Mutating a nanobody against a HicA toxin

The target was a bacterial HicA family toxin, the toxic half of a type II toxin-antitoxin system. Its binding site spanned strands, adjoining loops and a helical surface, mixing charged side chains with hydrophobic ones. The binder was a nanobody of 122 residues.

Target sequence: MKGNEFIKRVRKYARANGISFEWHPEMGRGSHGVLILGNHRTVVRNPKDELKTGTLSSMFNQLDLKKEDI

Starting nanobody sequence: EVQLQASGGGLVQAGGSLRLSCAASGSNFFILETAWYRQSPGKERELVAKSDDEKTEYADSVKGRFTISNDAAKNTVDLQMNSLKPEDTAVYYCNAYVFQRRRGGHSSYDVWGQGTQVTVSS

This is the structural model for those sequences.
């Protein structure tokens, strides 16, 4: 899935579960932004690009999410 | 403002090991990237190791001997230095790129720790 789709799905999950959500695009070091879900964060690099399997798995772990949650 | 405090430097014989530690403190922040730099007298500060969520990079001169690691729960970044050589003698500096939420906004910026001396005797 693309980074923008991941952001969109996490936003829907946060709203459905009453968890705080923040998305901060482009933080000054390349084409990446900071996604905050509750007290967790992950970095989304090149949101228009396809996320690799290993990167996506790491992002789920950082946000304390399972694949089935989104 | 986020602050970094480095520790673990000292004197060691060649072939020995040291572990440097760097602790971040502050409120409402996340660490995005971590690094260790070093500076020998008369030389420019050089990158030793850096890490983010996707990759870890090492200077060629330390590859295979040094390991950078971090603990997000403790907000620490460590540098394990093995097989030390006299040419590793330098002041070592930790660096973190942080995201911090503040009243009315947020910011991201580099934070530097104080230097810690590492001296490797032959």
């Amino acid at each position: 899935m693309k980074g923008n789709e991941f952001i969109k799905r996490v936003r829907k999950y946060a709203r459905a579960n009453g968890i705080s959500f923040e998305w901060h695009p482009e933080m000054g070091r390349g084409s990446h932004g900071v996604l905050i879900l509750g007290n967790h964060r992950t970095v989304v690099r090149n949101p228009k690009d396809e996320l690799k399997t290993g990167t996506l798995s790491s992002m789920f772990n950082q946000l304390d999410l399972k694949k089935e949650d989104i | 403002e986020v602050q970094l405090q480095a520790s673990g430097g000292g004197l060691v014989q060649a072939g020995g090991s040291l572990r440097l530690s760097c602790a971040a403190s502050g409120s409402n922040f996340f660490i995005l990237e971590t690094a260790w730099y070093r500076q020998s007298p008369g030389k420019e500060r050089e990158l030793v190791a850096k890490s983010d969520d996707e990759k870890t990079e090492y200077a060629d001169s330390v590859k295979g001997r040094f390991t950078i690691s971090n603990d997000a729960a403790k907000n620490t970044v460590d540098l394990q230095m093995n097989s030390l050589k006299p040419e590793d003698t330098a002041v070592y500096y930790c660096n973190a790129y942080v995201f911090q939420r503040r009243r009315g906004g947020h910011s991201s910026y580099d934070v530097w720790g104080q230097g810690t001396q590492v001296t490797v005797s032959s």

Residues are numbered sequentially along each chain, without an antibody numbering scheme. Every structure and outcome here is a computed prediction that no experiment has checked. Each round mutated the running best, initially the starting nanobody, and was compared with it.

The first round made Phe30→Glu in the binder's CDR1, where the ring had rested against the target's Ile36, Asn39 and Arg41. The variant was predicted to bind worse and was dropped. No reliable pose emerged, so its contacts were unknown. Glutamate might have paired with Arg41, but it was probably a poor substitute for a ring covering Ile36.

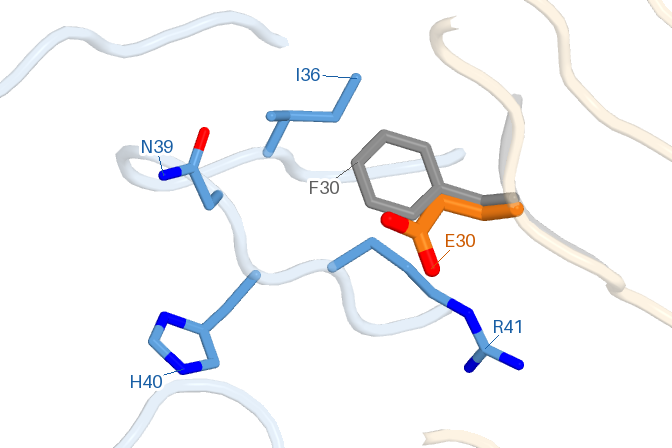
Phe30→Glu, overlaid on the earlier pose near target Ile36, Asn39 and Arg41, with the old side chain gray, the new one orange and target residues blue. Here and below, any dashes link polar atoms that lie close in one sampled model; the description keeps to bonds found in a majority of the models.

Round two made Leu32→Glu, also in CDR1, replacing a side chain that lay against the target's Val34 and Arg41. The model suggested that the target would find this a looser partner, and it was set aside. The complex again could not be placed with confidence. A carboxylate beside valine probably gave up water without adequate compensation.

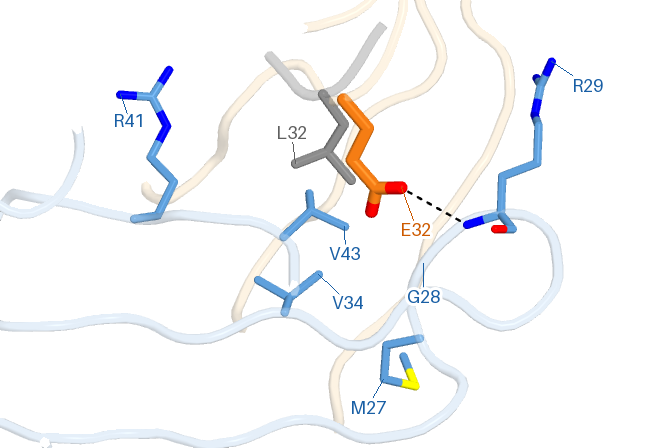
Leu32→Glu with target Arg29, Val34, Arg41 and Val43.

Round three tried Phe99→Asn in CDR3, where phenylalanine had contacted the target's His24, Met27 and Ile36. This produced weaker predicted binding and was not kept. There was no dependable structure to inspect, but a small polar amide seemed unlikely to cover that broad, largely nonpolar patch.

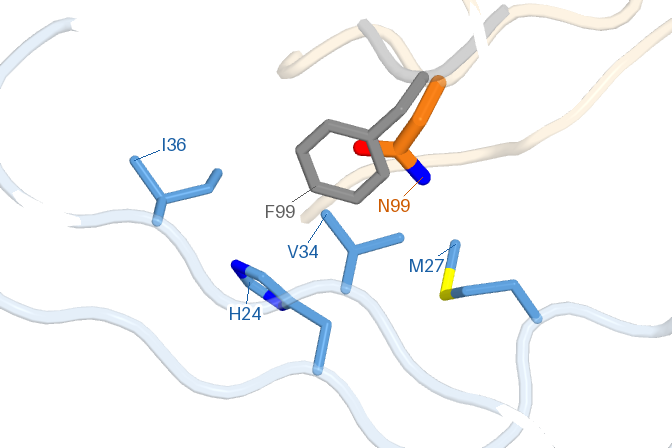
Phe99→Asn, overlaid on the earlier pose near target His24, Met27, Val34 and Ile36.

Round four made Glu54→Gln in CDR2. The glutamate had lain against the target's Arg45 and formed a salt bridge with it. The computed effect on binding was strongly favorable, and this became the running best. Gln54 hydrogen-bonded to the target's Thr42, Gln62 and Val43 backbone, and nestled against its Thr55 and Ser58. The binder's Leu32 also shifted from target Arg41 to Val43. An amide can donate hydrogen bonds as well as accept them, which probably let it settle into a polar niche that a carboxylate could not satisfy.

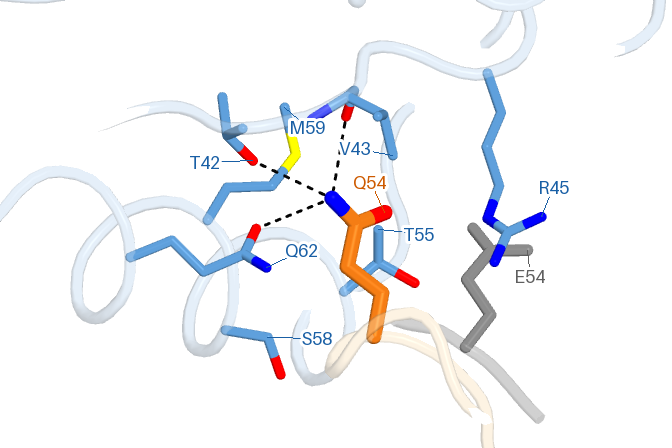
Glu54→Gln with target Thr42, Val43, Arg45, Thr55, Ser58 and Gln62.

Round five combined Phe99→Tyr/Ser108→Gly in CDR3. Phe99 had covered the target's His24, Met27 and Ile36, while Ser108 had hydrogen-bonded to its Met27 backbone. Placed in the running best, the pair shifted predicted binding sharply for the worse and was discarded. Tyr99 kept the ring contacts and added hydrogen bonds to target Glu22 and His24, but Gly108 only grazed Met27. Losing the serine's bond, loosening the loop or accommodating the new hydroxyl could each have been costly.

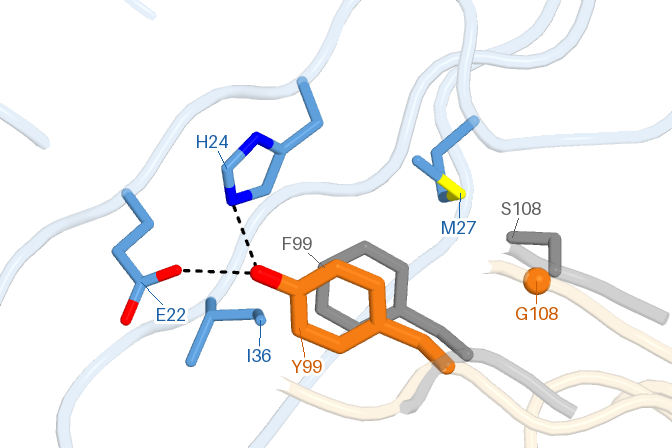
Phe99→Tyr/Ser108→Gly with target Glu22, His24, Met27 and Ile36.

Round six paired Glu33→Gln/Phe99→Ile, changing CDR1's salt bridge to target Arg29 and the same CDR3 ring. Relative to the running best, the modelled interaction was weaker, so neither was retained. Gln33 offered Arg29 a neutral hydrogen bond, and Ile99 touched the target's Met27 and Val34 but missed His24 and Ile36. Either the lost charge pair or the reduced coverage could have been responsible.

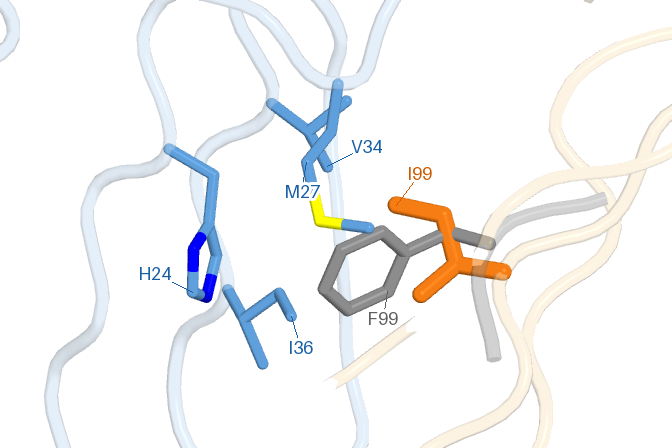
Phe99→Ile with target His24, Met27, Val34 and Ile36.

Round seven made Leu32→Ile/Asp52→Thr. Leu32 had touched the target's Val34 and Val43, while Asp52, in CDR2, had a salt bridge to its Arg45 and a backbone hydrogen bond to its Gln62. This variant was expected to bind worse and was dropped. Ile32 reached only Val34, Thr52 had no stable contact, and the binder's Gln54 lost its bonds to target Thr42 and Val43. The disturbance seemed to spread beyond the mutated positions.

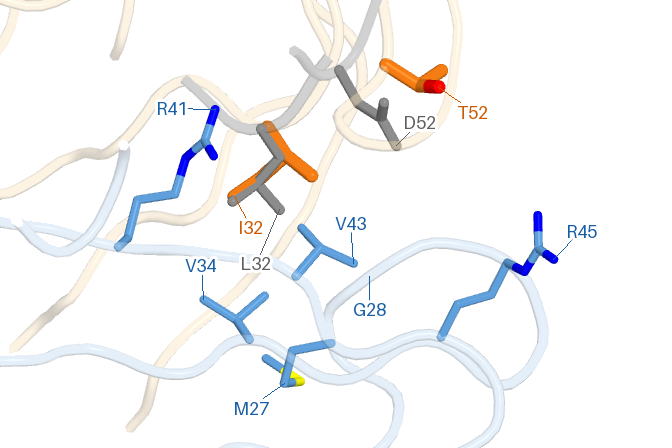
Leu32→Ile/Asp52→Thr with target Val34, Arg41, Val43 and Arg45.

Round eight introduced Lys55→Glu/Tyr97→Phe. The binder's Lys55, in CDR2, had sat against the similarly charged target Arg45, and Tyr97, in CDR3, against target Gly28 and Arg29. The target was predicted to find this a tighter partner, and both mutations entered the running best. Glu55 formed a salt bridge with Arg45, while Phe97 kept the tyrosine's contacts. Turning repulsion into attraction was a plausible explanation, although neither mutation was tested alone.

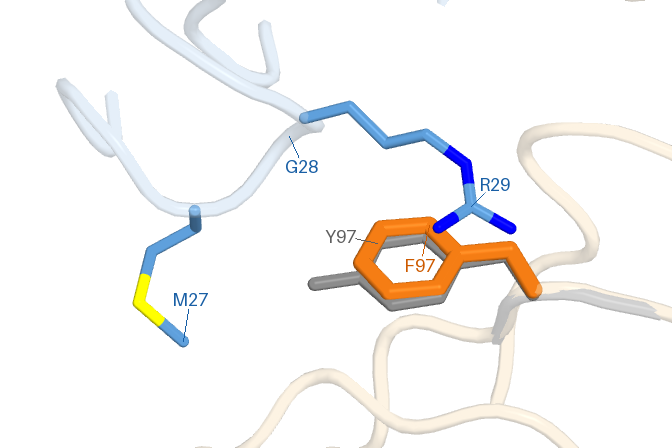
Tyr97→Phe with target Met27, Gly28 and Arg29.

Round nine made Glu55→Gly, removing the side chain that now paired with target Arg45. The result was weaker computed binding, so glutamate stayed. Gly55 made no lasting contact, and the binder's Asp53 switched its salt bridge from target Arg41 to Arg45. The glutamate probably both attracted Arg45 and helped keep CDR2 in register.

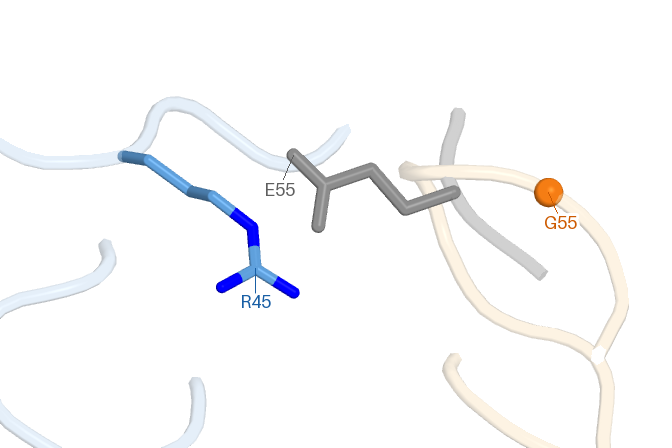
Glu55→Gly with target Arg45.

Round ten revisited Leu32→Glu, now with the leucine resting on the target's Val34 and Val43. The predicted effect was strongly unfavorable, and leucine remained. Glu32 touched only Val34, while the binder's Phe30 lost contact with target Asn39 and its Glu33 no longer lay closely against target Arg29. A charge on this hydrophobic spot apparently unsettled CDR1.

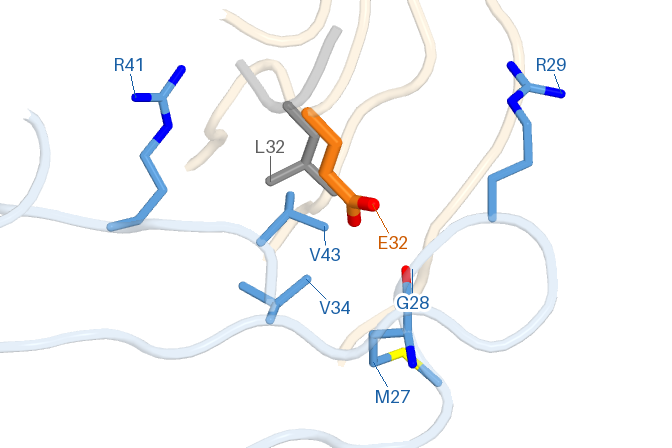
Leu32→Glu with target Arg29, Val34, Arg41 and Val43.

Round eleven tried Asp52→Thr/Phe97→Trp. Asp52 had engaged the target's Arg45 and Gln62, and Phe97 its Gly28 and Arg29. Together they moved predicted binding far in the unfavorable direction and were not carried forward. Thr52 touched Arg45 but lacked the salt bridge and the bond to Gln62. Trp97 kept the ring contacts and added a hydrogen bond to the target's Met27 backbone. The missing acid may have outweighed that gain, though the larger ring could also have caused strain.

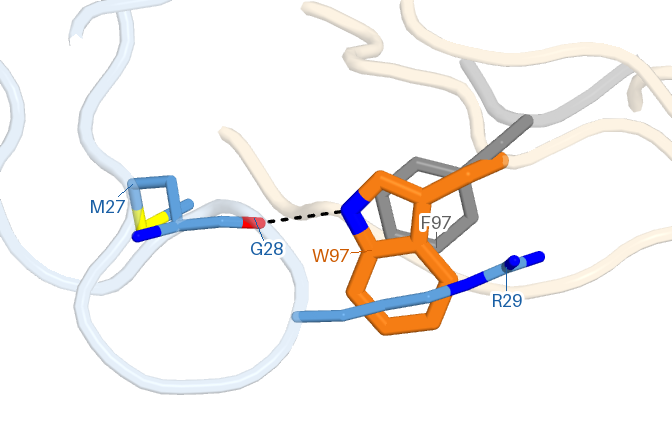
Phe97→Trp with target Met27, Gly28 and Arg29.

Round twelve made Arg101→His in CDR3, where arginine had formed a salt bridge with target Glu22. The modelled interaction was neither clearly stronger nor weaker, and the running best kept arginine. His101 hydrogen-bonded to the same glutamate, suggesting that a polar partner could suffice there without a full charge.

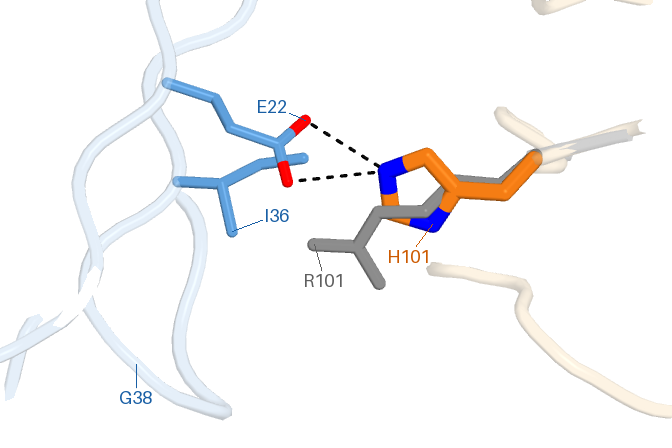
Arg101→His with target Glu22, Ile36 and Gly38.

Round thirteen combined Asp52→Asn/His106→Ser. Asp52 had held the target's Arg45 and Gln62, and His106, in CDR3, had leaned on its His24. The variant was predicted to bind worse and was set aside. Asn52 preserved the backbone bond to Gln62 but lost the salt bridge, while Ser106 left His24 and merely brushed target Met27. Either loss could have mattered.

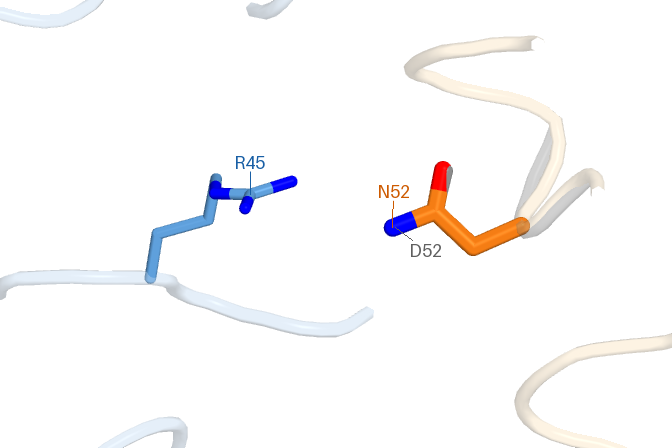
Asp52→Asn with target Arg45.

Round fourteen restored two starting residues with Gln54→Glu/Phe97→Tyr. Gln54 had been hydrogen-bonding to the target's Thr42, Val43, Arg45 and Gln62, and Phe97 had rested on its Gly28 and Arg29. By prediction, the target found this a much looser partner, and it was discarded. Tyr97 made the same contacts as phenylalanine. Glu54 gained a salt bridge to Arg45 and a hydrogen bond to target Thr55, but lost the bonds to Thr42, Val43 and Gln62. Since round four had isolated this exchange, position 54 was the likelier cause.

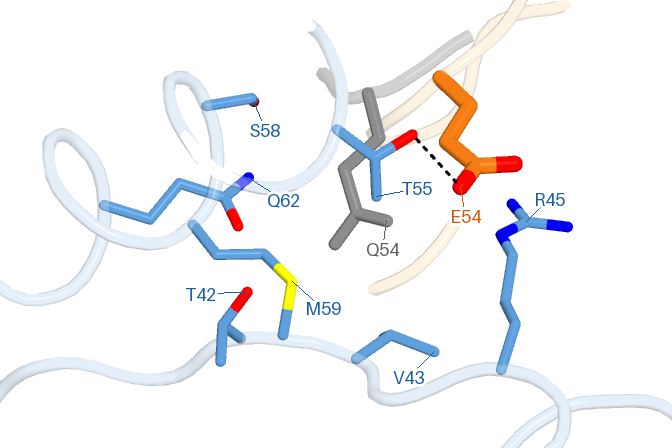
Gln54→Glu with target Thr42, Val43, Arg45, Thr55 and Gln62.

Round fifteen made Leu32→Arg/His106→Lys, changing the binder's contacts with the target's Val34 and Val43 and with its His24, respectively. This yielded far weaker predicted binding, and neither was kept. No trustworthy pose was obtained. Arginine probably suited the valines poorly, as glutamate had, but the lysine's share was unknown.

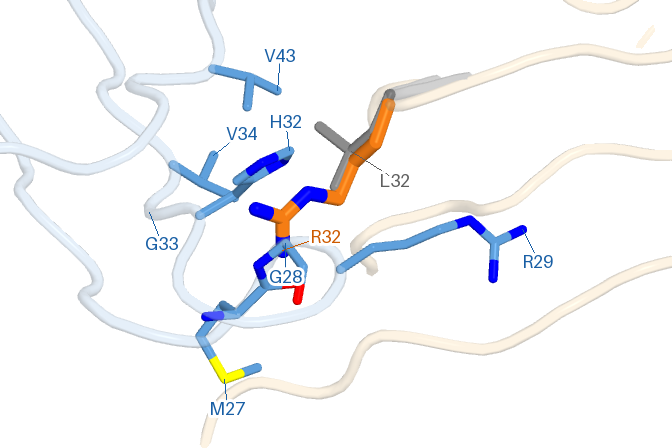
Leu32→Arg, overlaid on the earlier pose near target Arg29, Val34 and Val43.

Round sixteen tried Ile31→Asp/Glu55→Asp. Ile31, in CDR1, had hydrogen-bonded through its backbone to target Arg41, and Glu55 had both lain against and paired with target Arg45. The computed effect was unfavorable, leaving the running best unchanged. Asp31 kept the backbone bond, and Asp55 kept the salt bridge but lost the close packing. The shorter acid may have fitted less snugly, though these modest changes did not clearly explain the result.

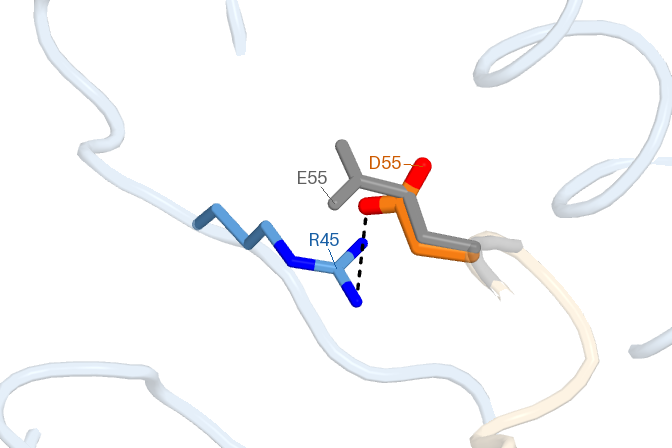
Glu55→Asp with target Arg45.

Round seventeen introduced Leu32→Trp/Ser107→Trp. Leu32 had sat on the target's two valines, whereas Ser107, in CDR3, had scarcely reached its Met27. The pair shifted expected binding markedly for the worse and was dropped. The model could not settle on a pose. Either bulky ring might have crowded the interface, so hydrophobicity alone did not seem sufficient.

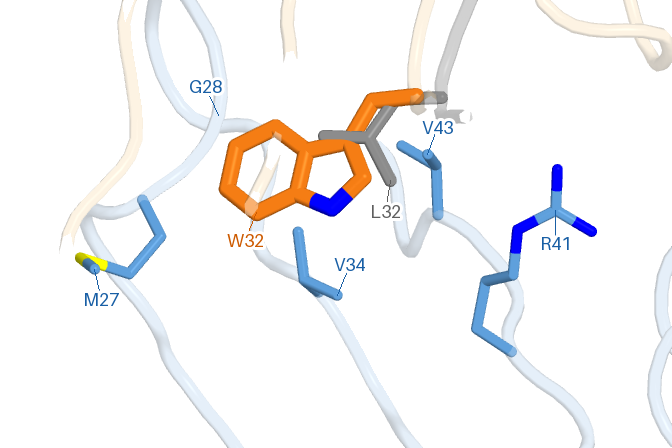
Leu32→Trp with target Met27, Val34, Arg41 and Val43.

Round eighteen made His106→Arg/Ser108→Thr. His106 had touched target His24, and Ser108 had lain against target Met27 and hydrogen-bonded to its backbone. Relative to the running best, the predicted interaction was stronger, and both were adopted. Arg106 formed a salt bridge with target Glu22 and rested on Met27, while Thr108 preserved the serine's contacts. The added charge pair may have helped, as may threonine's stiffer, branched shape, but their contributions were not separated.

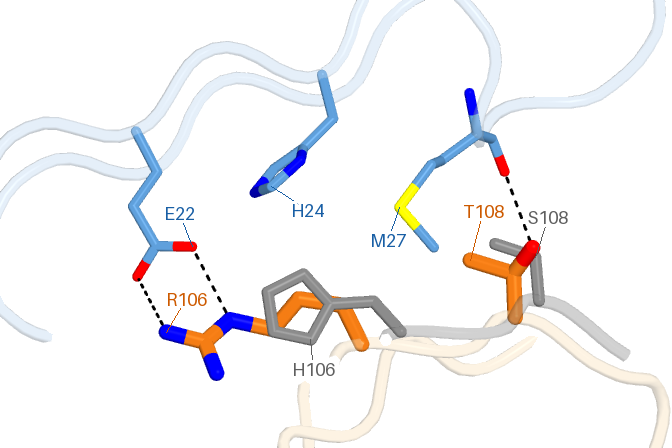
His106→Arg/Ser108→Thr with target Glu22, His24 and Met27.

The best design overall therefore carried Glu54→Gln/Lys55→Glu/Tyr97→Phe/His106→Arg/Ser108→Thr. It had a confidently modelled interface and was predicted to bind far better than the starting nanobody.

Final nanobody sequence: EVQLQASGGGLVQAGGSLRLSCAASGSNFFILETAWYRQSPGKERELVAKSDDQETEYADSVKGRFTISNDAAKNTVDLQMNSLKPEDTAVYYCNAFVFQRRRGGRSTYDVWGQGTQVTVSS

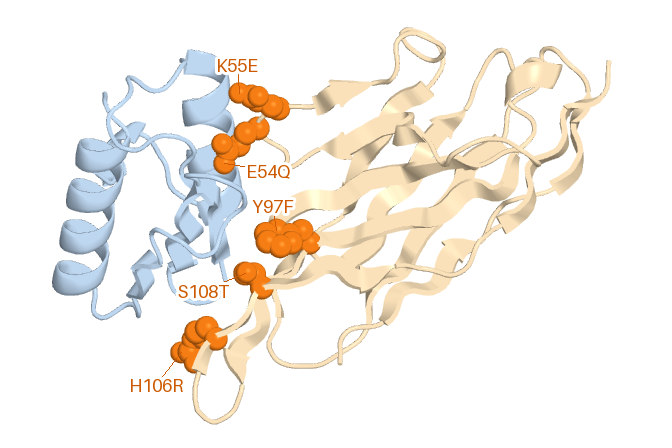
The whole final complex, with the target pale blue, the binder pale orange and side chains that differ from the start as orange spheres.

For this target, the predictions favored a hydrophobic core surrounded by well-placed polar groups. The binder's Phe30 covered target Ile36, Leu32 fitted Val34 and Val43, and Phe99 spanned His24, Met27, Val34 and Ile36. Its Phe97 lay over target Gly28 and Arg29. The clearest single gain came from neutral glutamine at binder position 54, bonding to the target's Thr42, Val43 and Gln62.

Around that core, the favored design met the target's arginines with acids: Glu33 and Asp110 for Arg29, Asp53 for Arg41, and Asp52 and Glu55 for Arg45. Its Arg101 and Arg106 faced target Glu22, with histidine tolerated at 101, and a small hydroxyl side chain at 108 held the target's Met27 backbone.

The predictions argued against glutamate at binder positions 30, 32 and 54, asparagine at 99 and glycine at 55. Less certainly, because other mutations came along, they also argued against reshaping Leu32 or Phe99, or removing the acid at 33 or 52. A nearby arginine on the target was not reason enough to add an acid, since the side chain also had to suit the surface beneath it.